Q: What chemical problem does this site on bacteriohemerythrin, from Eubacteriales, pose for a binder?

A: It is rich in aspartate and glutamate, with a few hydrophobic side chains on a loop and its neighboring helices. A binder has to cover the oily patches without leaving buried carboxylates unpaired. Every structure and binding effect here is a computer prediction, not a measurement.

Q: The target sequence is: MYEMKPEYKTGIDFIDKEHEQLFTIANRAYELLKNEFIPDKYDYIVEVVEELKAYTKYHFEHEEEYMVSKGYKRLLSQKVAHDEFIKKIQSYSTEHIDENQREVLLGLLALINDWLIEHIFRADKLIAEVNQ

The starting 93-residue minibinder is: MSSSSSASSRRARRIARRILQMLVRAAKSKTGKKYFKETVKHAIETLERYLRRRRAEEEEEKKKKGGGDDEDRRVRRIIEVLISFLRLLLRSL

Predicted starting complex, target first:
Amino acid sequence: MYEMKPEYKTGIDFIDKEHEQLFTIANRAYELLKNEFIPDKYDYIVEVVEELKAYTKYHFEHEEEYMVSKGYKRLLSQKVAHDEFIKKIQSYSTEHIDENQREVLLGLLALINDWLIEHIFRADKLIAEVNQ
Amino acid sequence: MSSSSSASSRRARRIARRILQMLVRAAKSKTGKKYFKETVKHAIETLERYLRRRRAEEEEEKKKKGGGDDEDRRVRRIIEVLISFLRLLLRSL
């Protein structure tokens, strides 16, 4: 189960809300992995991947707009990190998903756990502290 | 009938096969009708989600190619009939 924990909060309301939504999407992947009654998960997984990609792109654009408005000097390194995460999400082809549904769900959960939590904890919190 | 299998047609066959396999397993289950009923509910939802996605993809294809595939339309109608049958079955459980 993926939860937005108090130590993950940046103190910037829209960023914290958007991080909560990313954990909500992650929880849908987790619930799909655990549901033994779904005979074919392809379309469910495609929906999660599409929503994760779209919302992450929106979130990063919104963060970057905020960073510009506050004069954040490390904007380029943030954009690079953001682009790298989007590329990882985009690496799931529909054919690979259809043939490897459990592996894709496990991979999505690992990607979210390893990258998103680290991103939230390190980069976004630093932005909030520097620009207040 | 001999026809080239589209990616959509192949996916529909996989879904149908997986549904059948799971329903057979559920029918053999010692936990009885509750397990089978839950499996039928998820089979319906799986097929409905497939149709929703397929319709969205076809709209995008029409913008680019100017028409749909007749086999894909036939497969969708078969899936719609299957959903209707599964809904009737669910009501009897």

How do they meet?

A: Arginines on the binder's first two helices face the target's acids, while the binder's Met22, Tyr35 and His42 surround the target's loop residue Phe37. Each candidate is built from, and compared with, the best design so far, called the template.

Q: What does the mutation E45K do? Glu45, on binder helix 2, rests against the target's Tyr44.

A: Predicted binding is essentially unchanged, and the template stays. Lysine only grazes Tyr44, suggesting that this contact matters little.

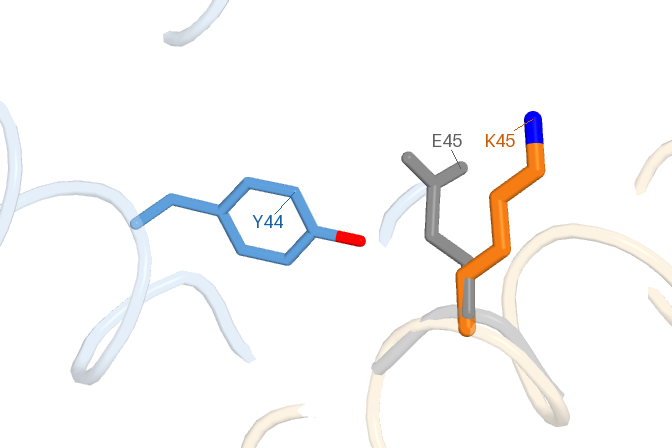
E45K near the target's Tyr44, with the old side chain gray, the new one orange and target residues blue. The close-ups each come from a single predicted structure, whose polar contacts are dashed; only those that persist from model to model count as bonds in the text.

Q: What about Y35E+H42N, on helix 2? Both original residues contact the target's Phe37, and His42 also reaches its Ile38.

A: The pair is predicted to be helpful and becomes the template. Both contacts with Phe37 persist, and Asn42 keeps Ile38 while adding a hydrogen bond to the Phe37 backbone. A small amide may suit the loop's exposed backbone, though Glu35 could share the credit.

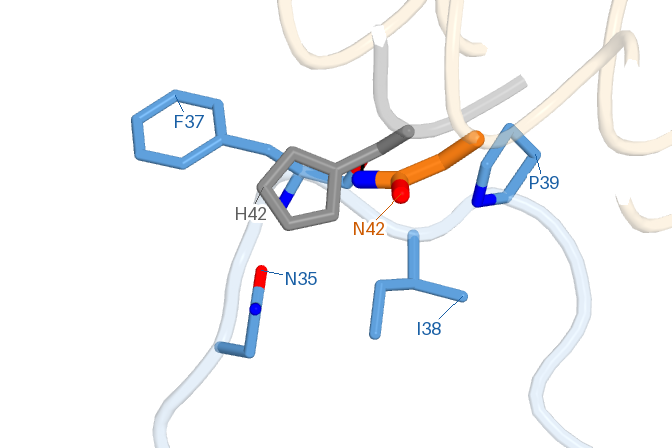
H42N with the target's Asn35, Phe37, Ile38 and Pro39.

Q: And R11Y+R53H? Arg11, on helix 1, forms salt bridges with the target's Asp40 and Asp98 and lies against its Tyr42. Arg53, on helix 2, pairs with the target's Asp43.

A: Predicted binding is sharply reduced, and no reliable pose emerges. Tyrosine is neutral and histidine mostly so, which probably leaves those acids without charged partners.

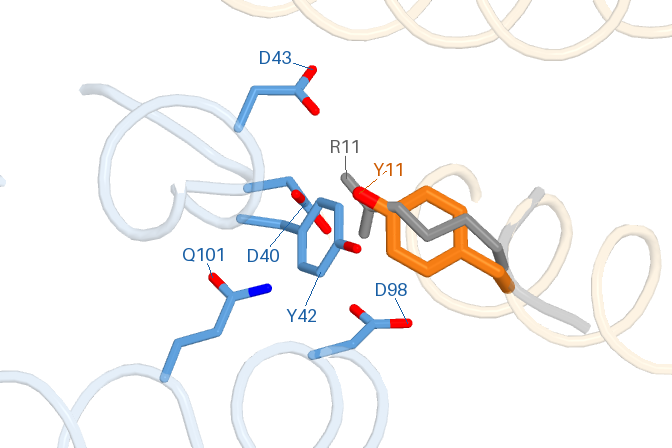
R11Y laid onto the template's pose, with the target's Asp40, Tyr42, Asp43, Asp98 and Gln101.

Q: How does R11L+R18H+R49T fare? Like Arg11, Arg18 on helix 1 bridges the target's Asp40 and Asp98, and it also hydrogen-bonds to the Asp98 backbone. Arg49, on helix 2, touches the target's Asp43 and pairs with its Glu47.

A: It scores far below the template, with no trustworthy placement. Losing three positive charges opposite an acidic surface is the likely cause, but their shares cannot be separated.

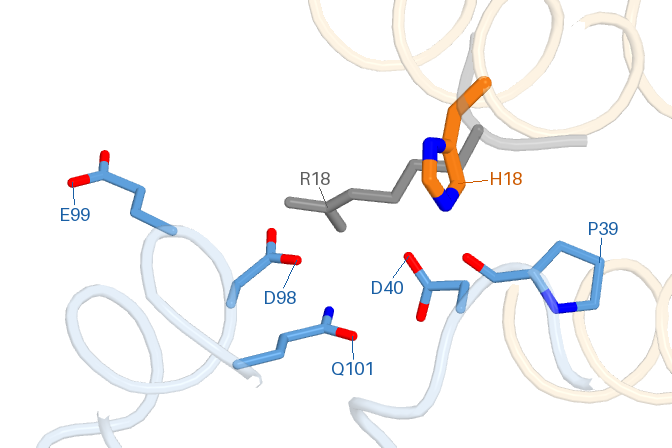
R18H laid onto the template's pose, with the target's Pro39, Asp40, Asp98, Glu99 and Gln101.

Q: What of R11G+E35L+N42I? It replaces the bridging Arg11 and two binder residues touching the target's Phe37, including its hydrogen-bond partner Asn42.

A: This candidate is much less likely to bind, by the model, and its pose is uncertain. Glycine offers no charge and can weaken a helix, while isoleucine's side chain cannot hydrogen-bond. Either could contribute.

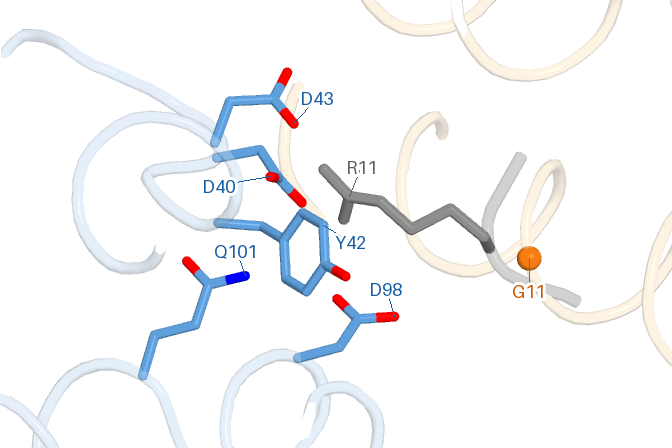
R11G laid onto the template's pose, with the target's Asp40, Tyr42, Asp43, Asp98 and Gln101.

Q: And R11K+I15V+E35P? Besides Arg11, this changes Ile15 on helix 1, which brushes the target's Asp40, and Glu35, against its Phe37.

A: These are expected to hurt badly, and the binder finds no convincing position. Lysine keeps the charge but may not span two carboxylates as arginine's broad guanidinium does. Proline could also distort helix 2, so lysine is not tested fairly.

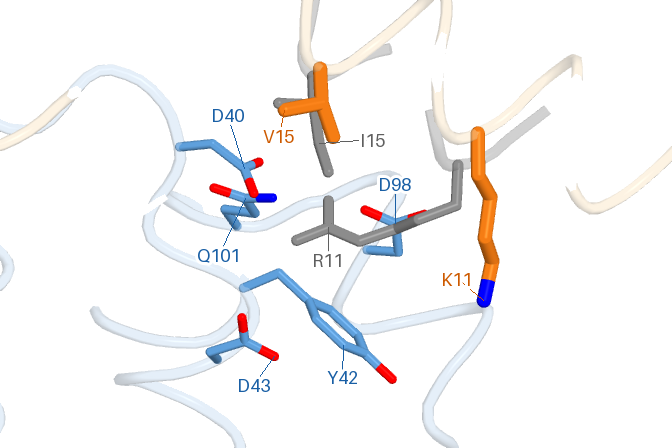
R11K and I15V with the target's Asp40, Tyr42, Asp43, Asp98 and Gln101.

Q: What happens with D70E? Asp70, on binder helix 3, has no lasting contact with the target.

A: It is predicted to be harmless, but is not adopted. Glutamate makes no steady contact either, as fits a like-for-like swap away from the interface.

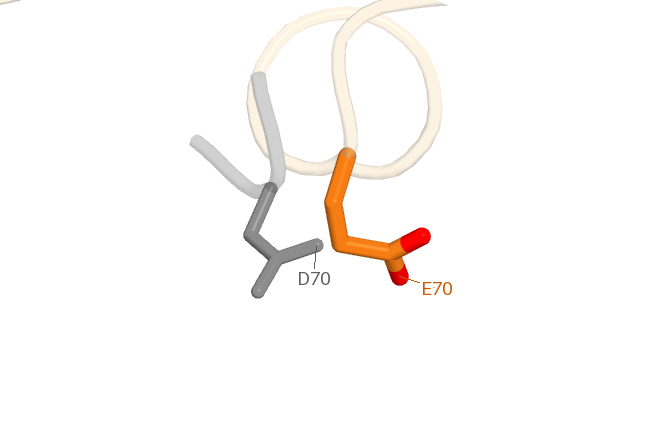
D70E, with no target residue close enough to draw.

Q: How about R18K+T39D+R53M? Arg18 holds the target's Asp40 and Asp98, Arg53 holds its Asp43, and Thr39 on helix 2 skims its Phe37 and Pro39.

A: Predicted binding is greatly reduced, with no dependable pose. Lysine may not reproduce Arg18's network, methionine cannot form a salt bridge, and aspartate puts charge beside a hydrophobic patch.

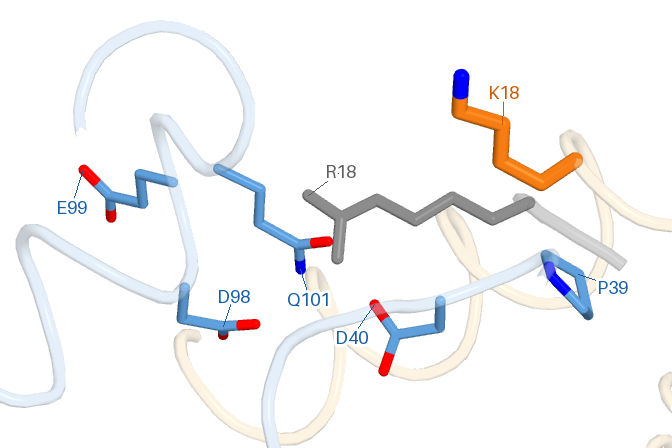
R18K with the target's Pro39, Asp40, Asp98, Glu99 and Gln101.

Q: And T39M+R49K+R53M? Thr39 lies at the edge of the target's Phe37, while Arg49 and Arg53 pair with its Glu47 and Asp43.

A: The set is predicted to be harmful. Met39 settles against Phe37, Lys49 pairs with Asp43 instead of Glu47, and Met53 has no steady partner. The binder's Met22 and Asn42 lose the target's Ile38, and Arg18 trades close packing on Asp40 for the target's Gln101. The lost salt bridge and shifted fit plausibly outweigh any gain.

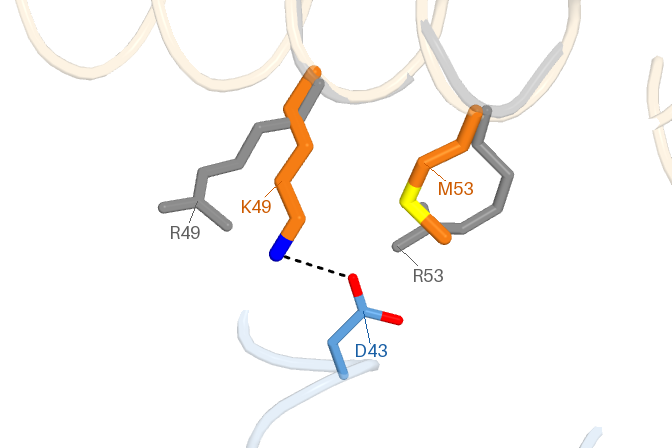
R49K and R53M near the target's Asp43, with the old binder laid onto the new pose.

Q: What does R14Q+R18Y+R53A do? Arg14, on helix 1, joins Arg18 in pairing with the target's Asp98, and Arg53 pairs with its Asp43.

A: It is expected to hurt severely, and the model cannot place it confidently. All three replacements are neutral, which again points to lost charge pairing.

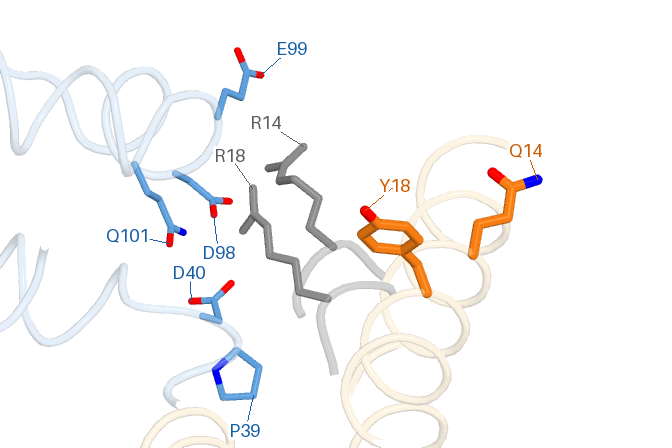
R18Y and R14Q laid onto the template's pose, with the target's Pro39, Asp40, Asp98, Glu99 and Gln101.

Q: What about E35R+E38V? Both glutamates, on helix 2, lean on the target's Phe37.

A: The candidate scores below the template. Both replacements still touch Phe37, so the contacts do not explain the drop. Extra positive charge is apparently no automatic benefit.

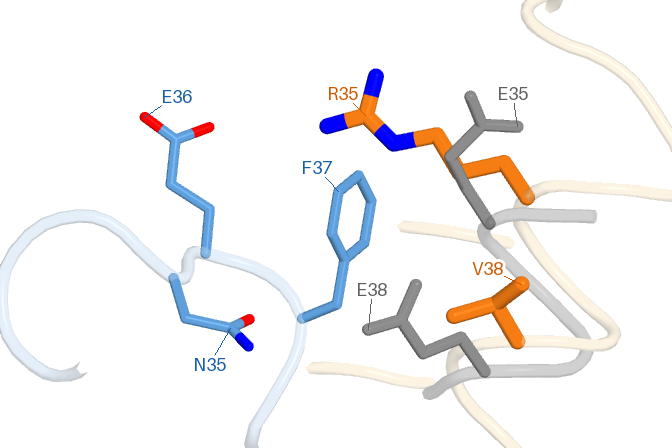
E38V and E35R with the target's Asn35, Glu36 and Phe37.

Q: And E38F+R49Y? Glu38 flanks the target's Phe37, and Arg49 reaches its Asp43 and Glu47.

A: The pair is predicted to be very harmful, leaving the pose unresolved. Tyrosine gives up the Glu47 salt bridge, and phenylalanine may crowd the loop.

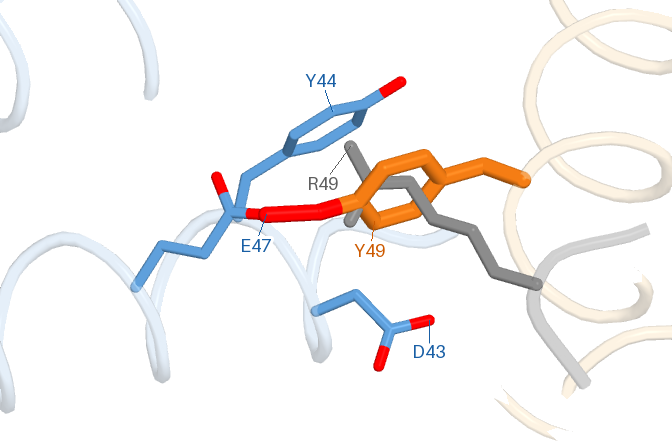
R49Y with the target's Asp43, Tyr44 and Glu47.

Q: How does A7F fare? Ala7, on helix 1, makes no steady contact with the target.

A: Predicted binding is improved, and this becomes the template. Phe7 nestles against the target's Tyr42, Thr94, Glu95 and Asp98. As the only mutation, it earns the credit, probably by covering surface that alanine cannot reach while leaving every arginine in place.

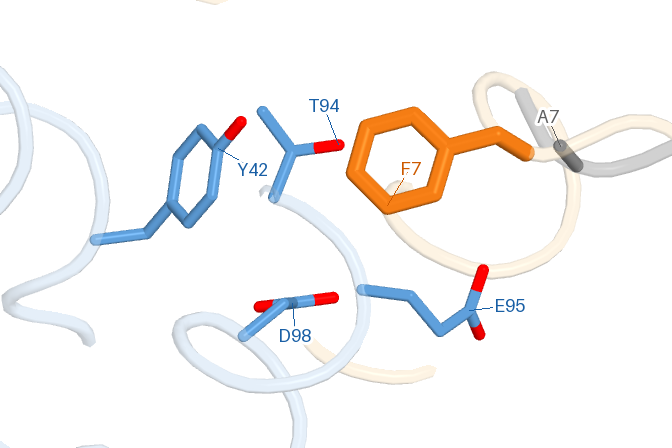
A7F with the target's Tyr42, Thr94, Glu95 and Asp98.

Q: What of R14M+I15V? In this template, Arg14 pairs with the target's Glu95, Asp98 and Glu99, and Ile15 rests on its Asp40.

A: The candidate is less likely to bind, by the model. Val15 keeps Asp40, but Met14 holds nothing steadily. On helix 2, Arg49 loses its packing on the target's Asp43, while Glu45 gains the target's Tyr44 and Arg53 its Val46 and Glu50. These gains seem not to repay the loss of Arg14's salt bridges.

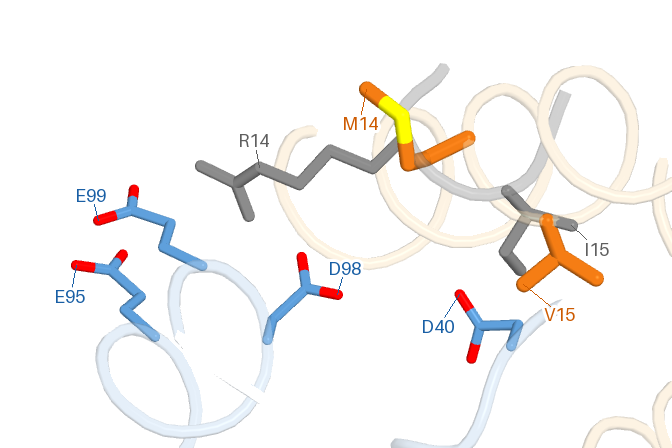
R14M and I15V with the target's Asp40, Glu95, Asp98 and Glu99.

Q: And E38N+T39D+A43R, all on helix 2? Glu38 contacts the target's Phe37, Thr39 grazes its Phe37 and Pro39, and Ala43 just reaches Pro39.

A: Predicted binding is steeply reduced, with no credible pose. Charged groups beside this nonpolar loop may be costly to bury, and arginine may not fit. Both candidates with Asp39 fare poorly, though neither isolates it.

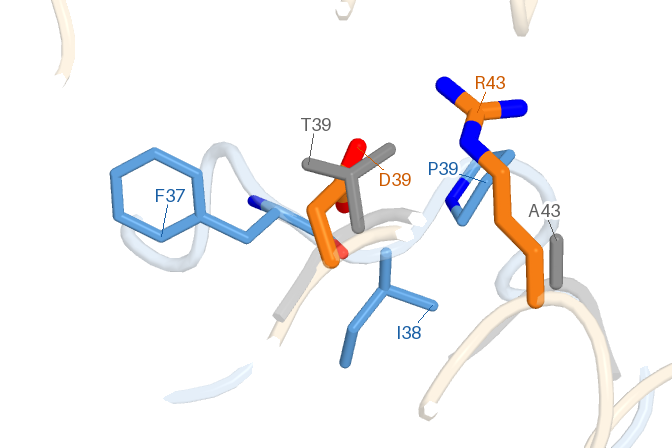
T39D and A43R laid onto the template's pose, with the target's Phe37, Ile38 and Pro39.

Q: What about R18W+E38V? Arg18 links the target's Asp40 and Asp98, and Glu38 borders its Phe37.

A: It scores far below the template and has no reliable pose. An earlier candidate with Val38 keeps its pose, which casts suspicion on tryptophan, a bulky ring unable to form salt bridges.

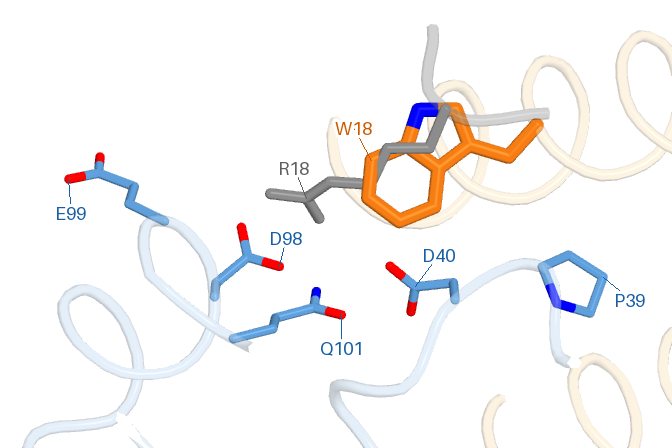
R18W with the target's Pro39, Asp40, Asp98, Glu99 and Gln101.

Q: And R17A? Arg17, on helix 1, has no regular partner on the target.

A: Predicted binding is about unchanged, so the template stays. Alanine has no steady contact either. An arginine's value seems to depend on where it points more than on the charge it adds.

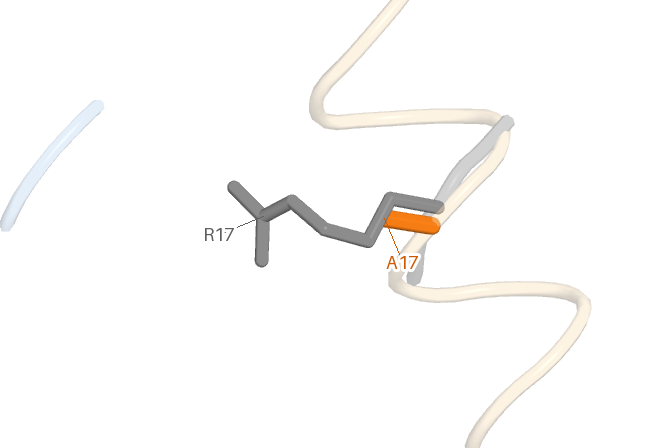
R17A, with no target residue near enough to show.

Q: What does T39I+A43S+T46A do? On helix 2, Thr39 and Ala43 lightly touch the target's Pro39, Thr39 also brushes its Phe37, and Thr46 sits against its Asp40.

A: The set is predicted to be helpful and is carried forward. Ile39 now packs against Phe37, Ser43 still skims Pro39, and Ala46 only grazes the target's Asp40 and Asp43. Better hydrophobic cover may contribute, but Met39 also reaches Phe37 in a poorer candidate, and the smaller residue at 46 could matter too.

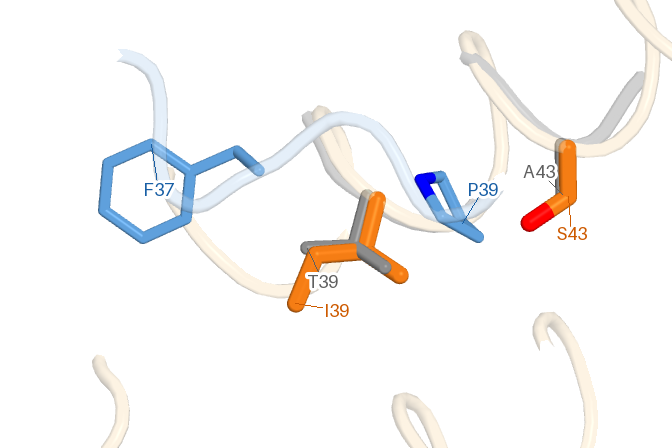
T39I and A43S with the target's Phe37 and Pro39.

Q: Which design is best overall?

A: That one, which carries A7F+Y35E+T39I+H42N+A43S+T46A. It scores far above the start, with a confidently predicted interface.

Its sequence is: MSSSSSFSSRRARRIARRILQMLVRAAKSKTGKKEFKEIVKNSIEALERYLRRRRAEEEEEKKKKGGGDDEDRRVRRIIEVLISFLRLLLRSL

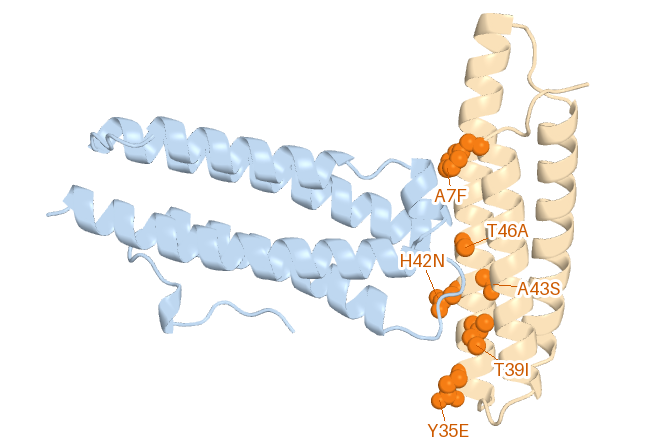
The whole final complex, with the target pale blue, the binder pale orange and side chains that differ from the start as orange spheres.

Q: So what does this target want from a binder?

A: The predictions favor arginines that meet its acids directly. On binder helix 1, Arg11 and Arg18 hold the target's Asp40 and Asp98, while Arg14 serves its Glu95, Asp98 and Glu99. On helix 2, Arg49 and Arg53 pair with the target's Glu47 and Asp43. Every candidate replacing any of these scores below its template, though always with other mutations present.

They also favor an aromatic ring at binder position 7, against the target's Tyr42, which is the one gain traced to a single mutation. The target's loop from Phe37 to Pro39 appears to suit hydrophobic cover from the binder's Ile19, Met22 and Ile39, plus a backbone hydrogen bond from Asn42. Glutamates at binder positions 35 and 38 and small residues at 43 and 46 complete the favored arrangement.

The predictions argue against neutralizing the paired arginines, assuming lysine can stand in for them, or putting charged side chains at binder positions 39 and 43. Binder positions 17, 45 and 70 tolerate the substitutions tried, with no predicted gain.